The starting design is a 63-residue helical minibinder, modelled against ribosomal protein L30 from the large (50S) subunit of Candidatus Woesearchaeota.

Target sequence: MAKKKEISEELKLLKEKVKDGKAILGTERVLKQLRLGNLDRIFLASNCPSEVKKDLTINAGLVGATLIDLELSNEELGVLCKKNFFITVLGIVKE

Starting design: QYNLSDKELEKLMNRGMGDEEGFEIVKEALSKFAPFKNAREIKKALRDPKVRDEFIRVVLAYQ

Computed backbone of the complex, before any changes:
Amino acid sequence: MAKKKEISEELKLLKEKVKDGKAILGTERVLKQLRLGNLDRIFLASNCPSEVKKDLTINAGLVGATLIDLELSNEELGVLCKKNFFITVLGIVKE
Amino acid sequence: QYNLSDKELEKLMNRGMGDEEGFEIVKEALSKFAPFKNAREIKKALRDPKVRDEFIRVVLAYQ
């Protein structure tokens, strides 16, 4: 119950942030902003390549950003966010 | 002609269409086959070897 509710709340937050233009989409853009310390959390699609995940995990740890592994593929995440491309990596901008 | 496993092709799709920039490049390059609207349509079209070979060429050249 709590785990399912927490994932649902994270997905709801993710959708709101994308709609509001407060999300960074794409691996290179996310990595850049993450290194600058500008991201609160990052979301990874279930099929995120291992090298990309390794790089993001290291950088998130260095800056204290939360890393969230989704059970959604990059195709499903693209649909969820109403984008015509796959979303492998998504970051939420700090307020 | 490329000899990629299904797994290797999926990795290339994730790299080539995993952001807006890559998708737009692929969409433009494949426009000679169809006016693809989204990455899901391109993924389905990769069953055609002609579309698949051009897709692979573009992604490898772009990356």
């Amino acid at each position: 119950m709590a785990k399912k509710k927490e994932i649902s709340e994270e997905l709801k937050l993710l959708k709101e942030k994308v709609k509001d233009g407060k999300a960074i989409l794409g691996t290179e853009r996310v990595l850049k902003q993450l290194r600058l310390g500008n991201l609160d959390r990052i979301f990874l699609a279930s099929n995120c390549p291992s090298e990309v995940k390794k790089d993001l995990t290291i950088n998130a740890g260095l800056v204290g950003a939360t890393l969230i592994d989704l059970e959604l593929s990059n195709e499903e995440l693209g649909v969820l966010c109403k984008k015509n491309f796959f979303i492998t990596v998504l970051g939420i901008v700090k307020e | 002609q490329y000899n990629l496993s299904d797994k290797e092709l999926e990795k290339l799709m994730n790299r080539g269409m995993g952001d807006e920039e890559g998708f737009e490049i692929v969409k433009e390059a494949l426009s000679k086959f169809a006016p693809f609207k989204n990455a899901r349509e391109i993924k389905k079209a990769l069953r055609d070897p002609k579309v698949r070979d051009e897709f692979i060429r573009v992604v490898l050249a772009y990356q």

All structures and outcomes here are computed predictions, and none has been checked by experiment.

The binder gathers around a target loop made of N84, F85 and F86. From the binder's first helix, M17 makes a backbone-to-backbone hydrogen bond with target F86 and packs against it, while N14 hydrogen-bonds to target N74. From the second helix, E20 lies against target F85, and F23 against target N84 and F85. The binder's loop residue N38 also rests on target N84.

On the binder's third helix, A39 pairs its backbone with that of target N84 and packs against both phenylalanines. Further along, R40 leans on the target's helical residues E75 and V79, and K43 forms a salt bridge with target E75 while touching target F86. Every change below is made in the binder, and each variant is compared with the running best, which at first is this design.

The first variant carries G18Y. G18, on the first helix, only grazes target G26 and F86. The change is expected to hurt badly, and the binder no longer settles into a reliable pose, so there are no new contacts to read. Glycine has no side chain and can adopt backbone angles that other residues find costly. A tyrosine here probably either lacks room or strains the end of the helix.

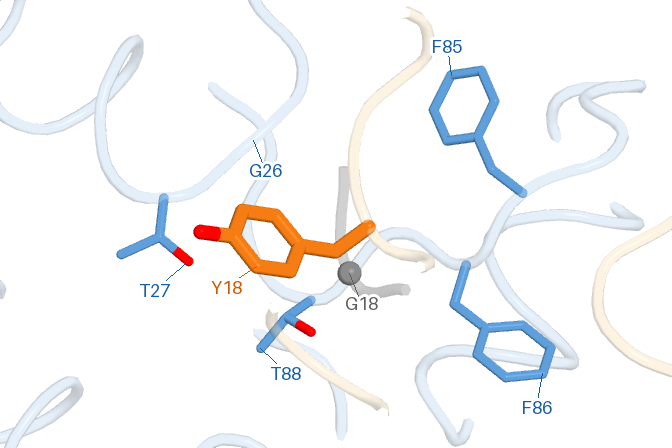
G18Y is shown near target G26, F85 and F86, with the old residue in gray, the new side chain in orange and the target's residues in blue. Dashes in these pictures mark polar contacts in a single prediction; the discussion ignores those that don't recur across predictions.

Next comes E20L, which replaces the second-helix glutamate lying against target F85. It is expected to make little difference, and the starting design stays the running best. L20 packs against F85 just as E20 does. Leucine might seem the better partner for an aromatic ring, but the methylene groups of glutamate may already supply the contact this spot can use.

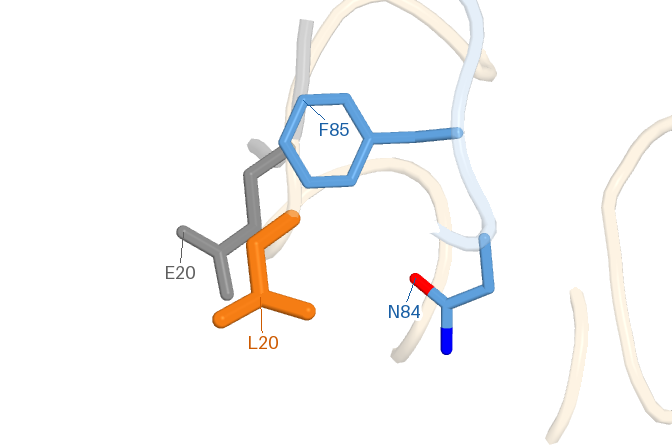
E20L is shown beside target N84 and F85.

E24N alters a residue further along the second helix, one that just brushes target N84. The prediction is essentially unchanged, and the variant is set aside. N24 has no consistent contact with the target, which suggests that the glutamate's light touch contributes little.

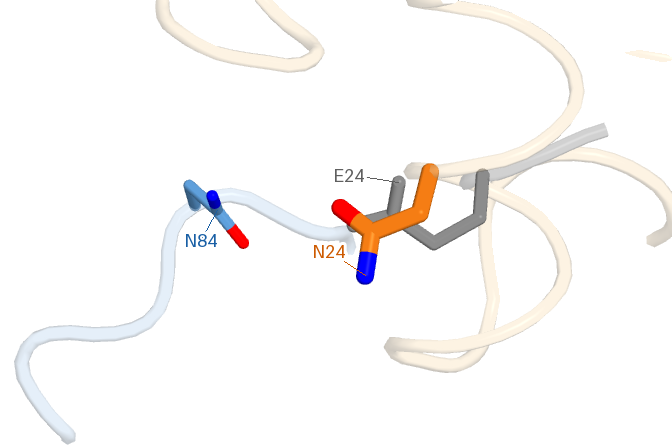
E24N is shown with target N84.

A39W puts a tryptophan on the third helix, where alanine makes a backbone hydrogen bond with target N84 and packs against target F85 and F86. This is expected to hurt severely. No dependable placement of the binder emerges. A backbone-to-backbone bond requires the two chains to come very close, and the methyl group of alanine allows that. The bulky indole ring probably holds them apart.

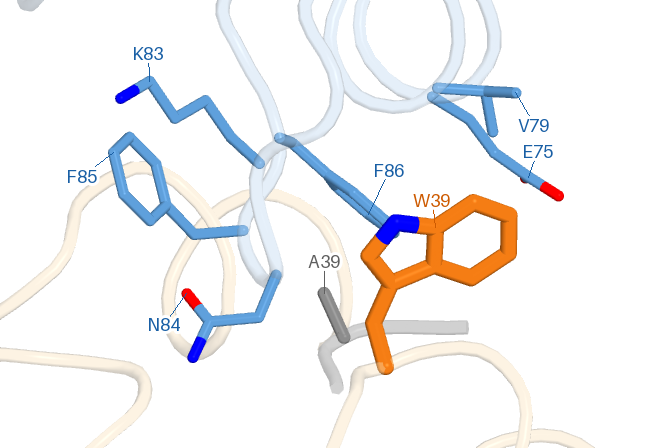
A39W is shown among target E75, V79, N84, F85 and F86.

Another variant combines M13F with E20I. M13, on the first helix, is at the margin of target F86, and E20 rests on target F85. Together the changes are expected to hurt, so neither is kept. F13 now packs against F86, and I20 keeps the contact with F85. New hydrogen bonds join the backbones of binder G18 and target T88, and link the backbone of binder K37 to target N84. However, binder M17 loses both its backbone bond and its packing with F86, and binder A39 comes away from F85. The interface seems to have shifted and given up more valuable contacts than it gains, though either change could be responsible.

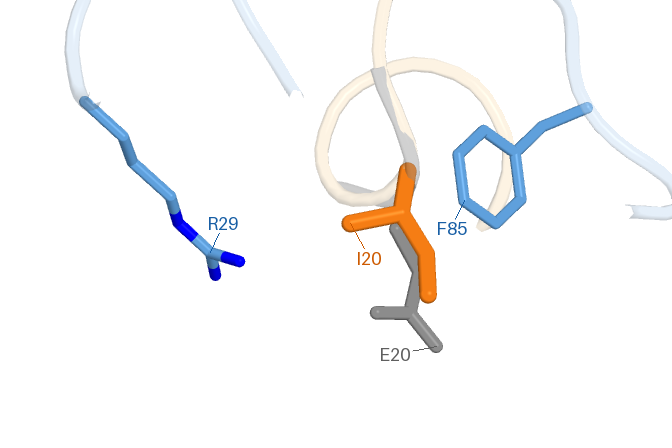
E20I, one of this variant's changes, is shown with target R29 and F85.

E20K reverses the charge of the glutamate next to target F85. The expected effect is neutral, and the running best is unchanged. K20 still packs against F85. Since acidic, basic and nonpolar side chains fare alike here, the contact probably depends little on charge.

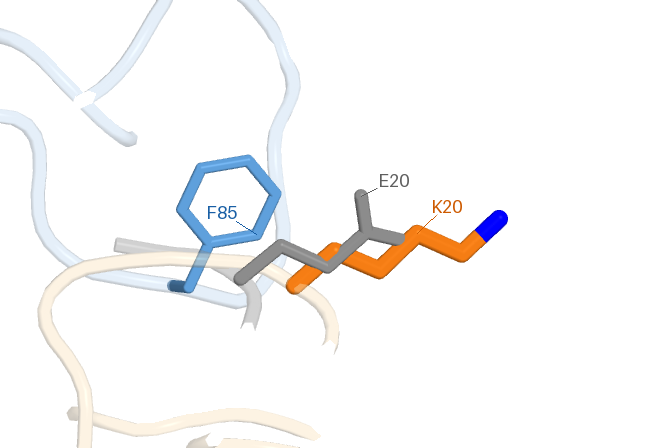
E20K is shown next to target F85.

D19N turns an aspartate into its uncharged amide in the loop between the binder's first two helices, where it lightly touches target F85 and F86. The change is expected to help, and this variant becomes the running best. N19 touches the same residues just as lightly, and binder F23 loses its packing against F85, so the contacts do not explain the gain. One possibility is that a neutral group is easier to hold near two nonpolar rings than a carboxylate, which prefers to stay hydrated.

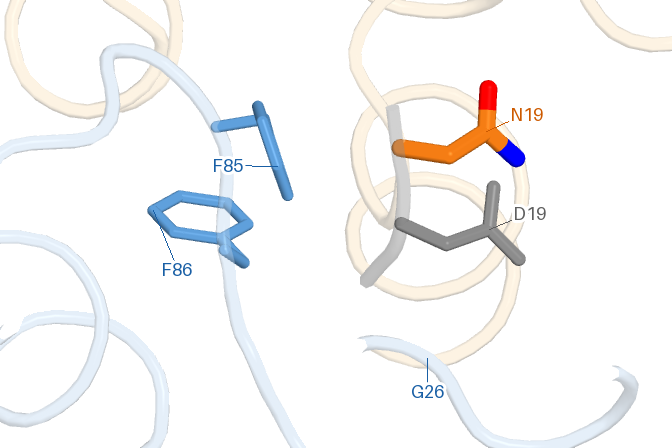
D19N is shown near target G26, F85 and F86.

With N19 in place, F23H changes the second-helix phenylalanine that now packs against target N84 alone. It is expected to hurt and is dropped. Yet H23 packs against both N84 and F85 and adds a hydrogen bond to N84. More contacts need not mean a better interface, because a polar group must give up water to make its bond. The larger, less polar phenyl ring may also fill this space better or support the binder's own fold.

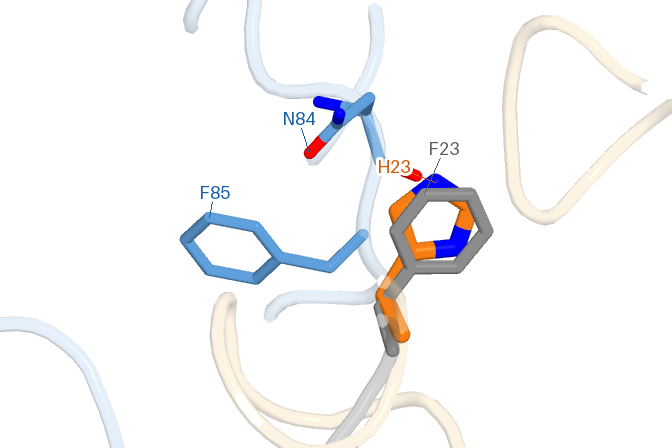
F23H is shown beside target N84 and F85.

F23L and A39I are then tried together. F23 rests on target N84, while A39 bonds to that residue's backbone and sits against target F85 and F86. The pair is expected to do serious harm, and the prediction cannot place the binder with confidence. Branched isoleucine may crowd position 39, as tryptophan seems to, but the loss of the ring at 23 could also contribute.

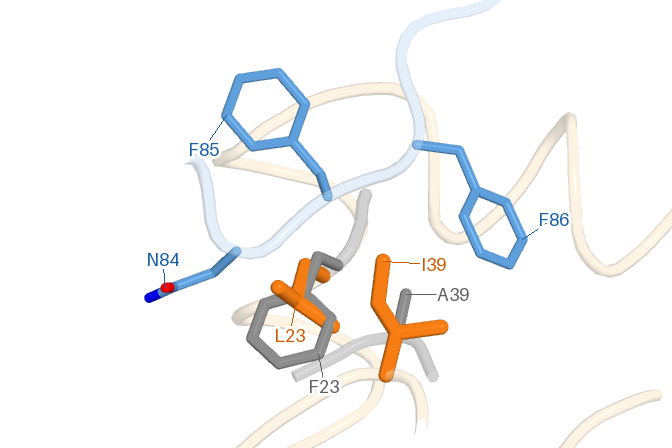
A39I and F23L are shown with target N84, F85 and F86.

The following variant pairs M17F with E20D. M17 holds target F86 through both a backbone bond and packing, and E20 lies against target F85. These changes are expected to hurt greatly, leaving no well-defined complex. A rigid ring may not fit where flexible methionine does, and the short aspartate would bring its charge closer to the backbone while offering F85 less carbon surface. The two effects cannot be separated here.

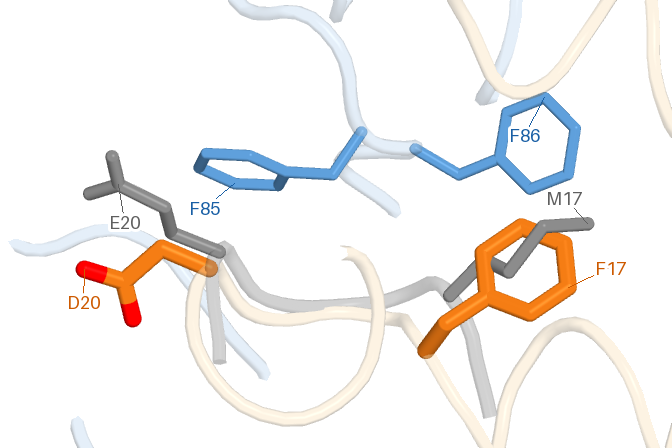
M17F and E20D are shown near target F85 and F86, with the variant laid onto the earlier design's pose.

E20Q and R40Y arrive together, replacing the glutamate on target F85 and the third-helix arginine on target E75 and V79. The combination is expected to hurt a great deal. Q20 keeps the packing against F85, while Y40 touches E75 but no longer V79. Arginine offers a long, flexible chain that can lie along valine and a positive charge that suits a nearby glutamate. Tyrosine has neither, which makes it the likelier cause.

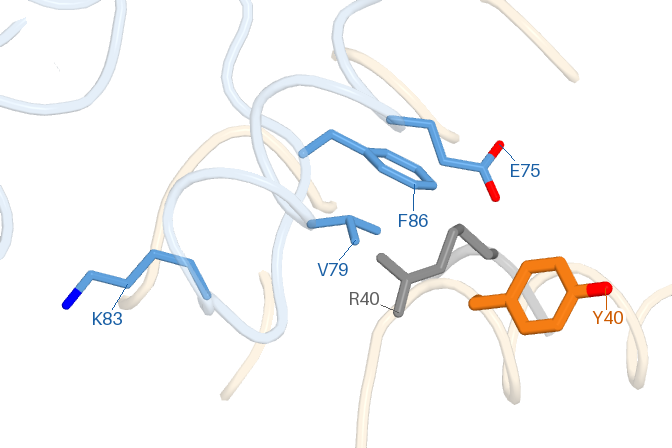
R40Y, one of this variant's changes, is shown with target E75, V79, K83 and F86.

E20Q is next made alone, again replacing the glutamate that rests on target F85. It is expected neither to help nor to hurt, and the D19N design remains the running best. Q20 packs against F85 and adds a hydrogen bond to target N84, with no evident benefit. Because E20Q is harmless by itself, the previous variant's large loss points to R40Y.

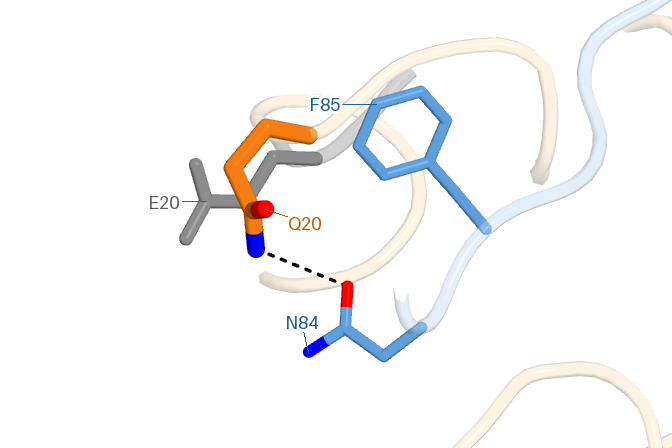
E20Q is shown beside target N84 and F85.

A broader variant makes E20L, F23V, R40V and K43L. E20 and F23 touch target F85 and N84 respectively, R40 lies on target E75 and V79, and K43 packs against target E75 and F86 and forms the salt bridge with E75. The set is expected to be very damaging, and the binder finds no trustworthy pose. It removes an aromatic ring and both positive charges facing E75, so making this surface more aliphatic probably sacrifices both fit and charge pairing. No single change can be blamed.

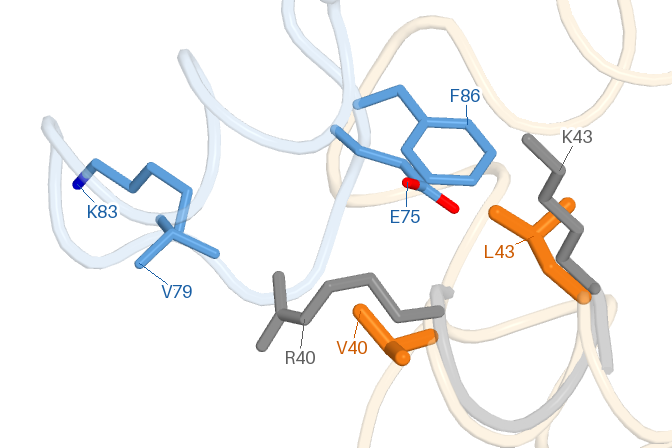
R40V and K43L are shown near target E75, V79, K83 and F86, with the variant laid onto the earlier design's pose.

M13E, N14S, E20R and F23A are made as a group. M13 skims target F86, N14 hydrogen-bonds to target N74, E20 lies on target F85, and F23 lies on target N84. The group is expected to hurt heavily, and the binder's position again becomes uncertain. Serine may be too short to reach N74, alanine leaves the ring's space empty, and glutamate puts a charge near F86. Any of these could contribute.

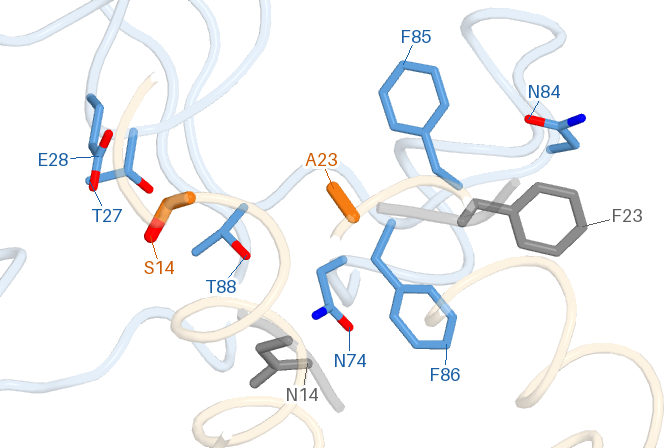
N14S and F23A are shown near target N74, N84, F85 and F86, with the variant laid onto the earlier design's pose.

G16A and E41D change residues on the first and third helices that make no lasting contact with the target. The pair is expected to help, and both join N19 in the new running best. Neither A16 nor D41 engages the target, but binder M13 now packs properly against target F86. Alanine favors a helix more than glycine does, so it may steady the turn that presents M13, although the credit cannot be divided between the changes.

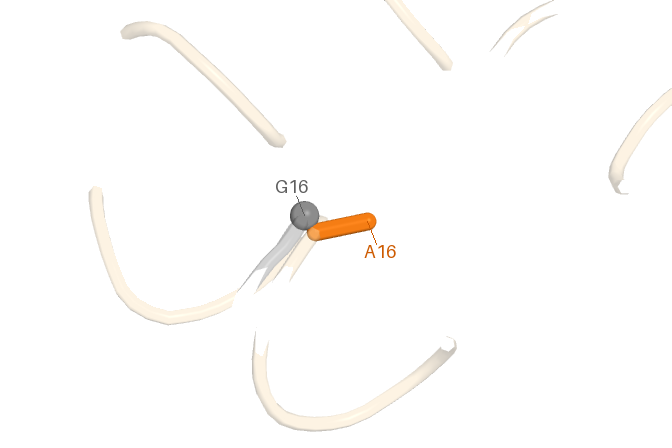
G16A is shown with no target residue close enough to be drawn.

On that background come M13L, E20Q, E24N and K37P. M13 packs against target F86 and E20 against target F85, while E24 and the loop residue K37 only graze target N84. This set is expected to help, and the whole of it enters the running best. L13 keeps the contact with F86, and Q20 keeps F85 while hydrogen-bonding to N84. N24 loses its light contact, and P37 still grazes N84. Binder K43 now packs against target E75 and leaves F86, while binder R40 leaves E75.

E20Q and E24N each made little difference alone in earlier designs, so the gain may come from leucine's fit, from proline stiffening the loop that leads to A39, or from the combination.

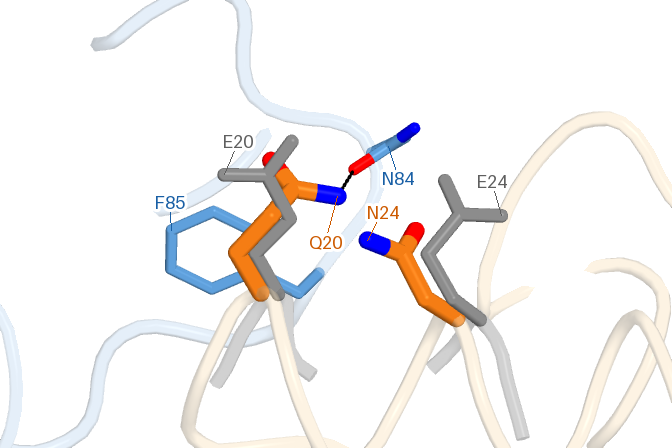
E20Q and E24N, two of this variant's changes, are shown with target N84 and F85.

F23L and P37V then replace the phenylalanine resting on target N84 and the proline that brushes it. They are expected to hurt sharply and are not kept. L23 packs against both N84 and F85, V37 still brushes N84, and binder R40 and K43 regain their contacts with target E75 and F86 respectively. These contacts do not account for the loss. Giving up the ring, the loop's rigidity or both may be the cause.

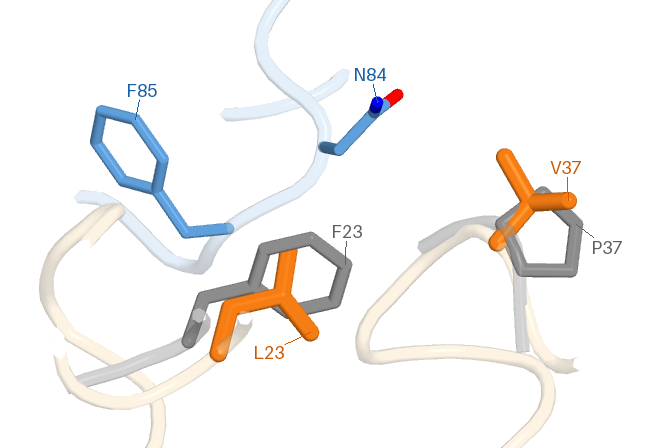
F23L and P37V are shown with target N84 and F85.

The best design overall therefore carries M13L, G16A, D19N, E20Q, E24N, K37P and E41D. It is predicted to be far better than the starting design, with a confidently modelled interface.

Final design: QYNLSDKELEKLLNRAMGNQEGFNIVKEALSKFAPFPNARDIKKALRDPKVRDEFIRVVLAYQ

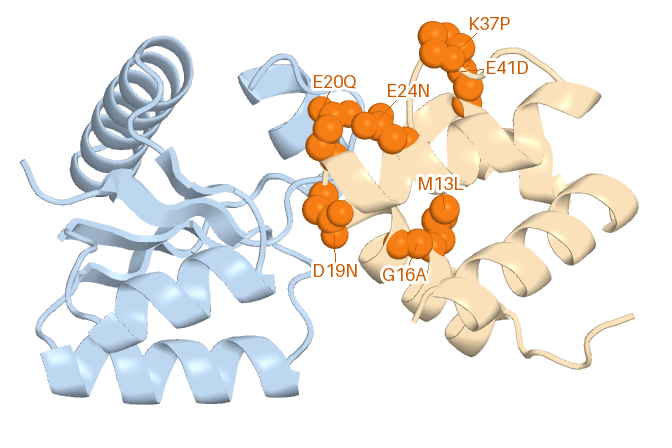
The final complex is shown with the target in pale blue, the binder in pale orange and the side chains that differ from the start as orange spheres.

The predictions favor a binder that fits closely around the target's N84, F85 and F86, with backbone hydrogen bonds from binder M17 to F86 and from binder A39 to N84. They favor a small residue at binder position 39, glycine at 18, and flexible or aliphatic side chains such as M17 and L13 against F86. Binder N38 and F23 cover target N84, and every variant that replaces F23 fares worse, though only histidine is tested alone. Binder position 20, against F85, tolerates glutamate, glutamine, leucine or lysine.

Beside that loop, the favored design keeps binder N14 bonded to target N74 and long, basic side chains facing the target's helix, with R40 on V79 and K43 paired with E75. At the margins, the predictions favor neutral asparagine at binder position 19, and they favor A16, P37 and D41 as parts of combined changes. They argue against bulky rings at binder positions 18, 39 and 40, against stripping this face of its ring and basic residues, and against judging a change only by the contacts it adds.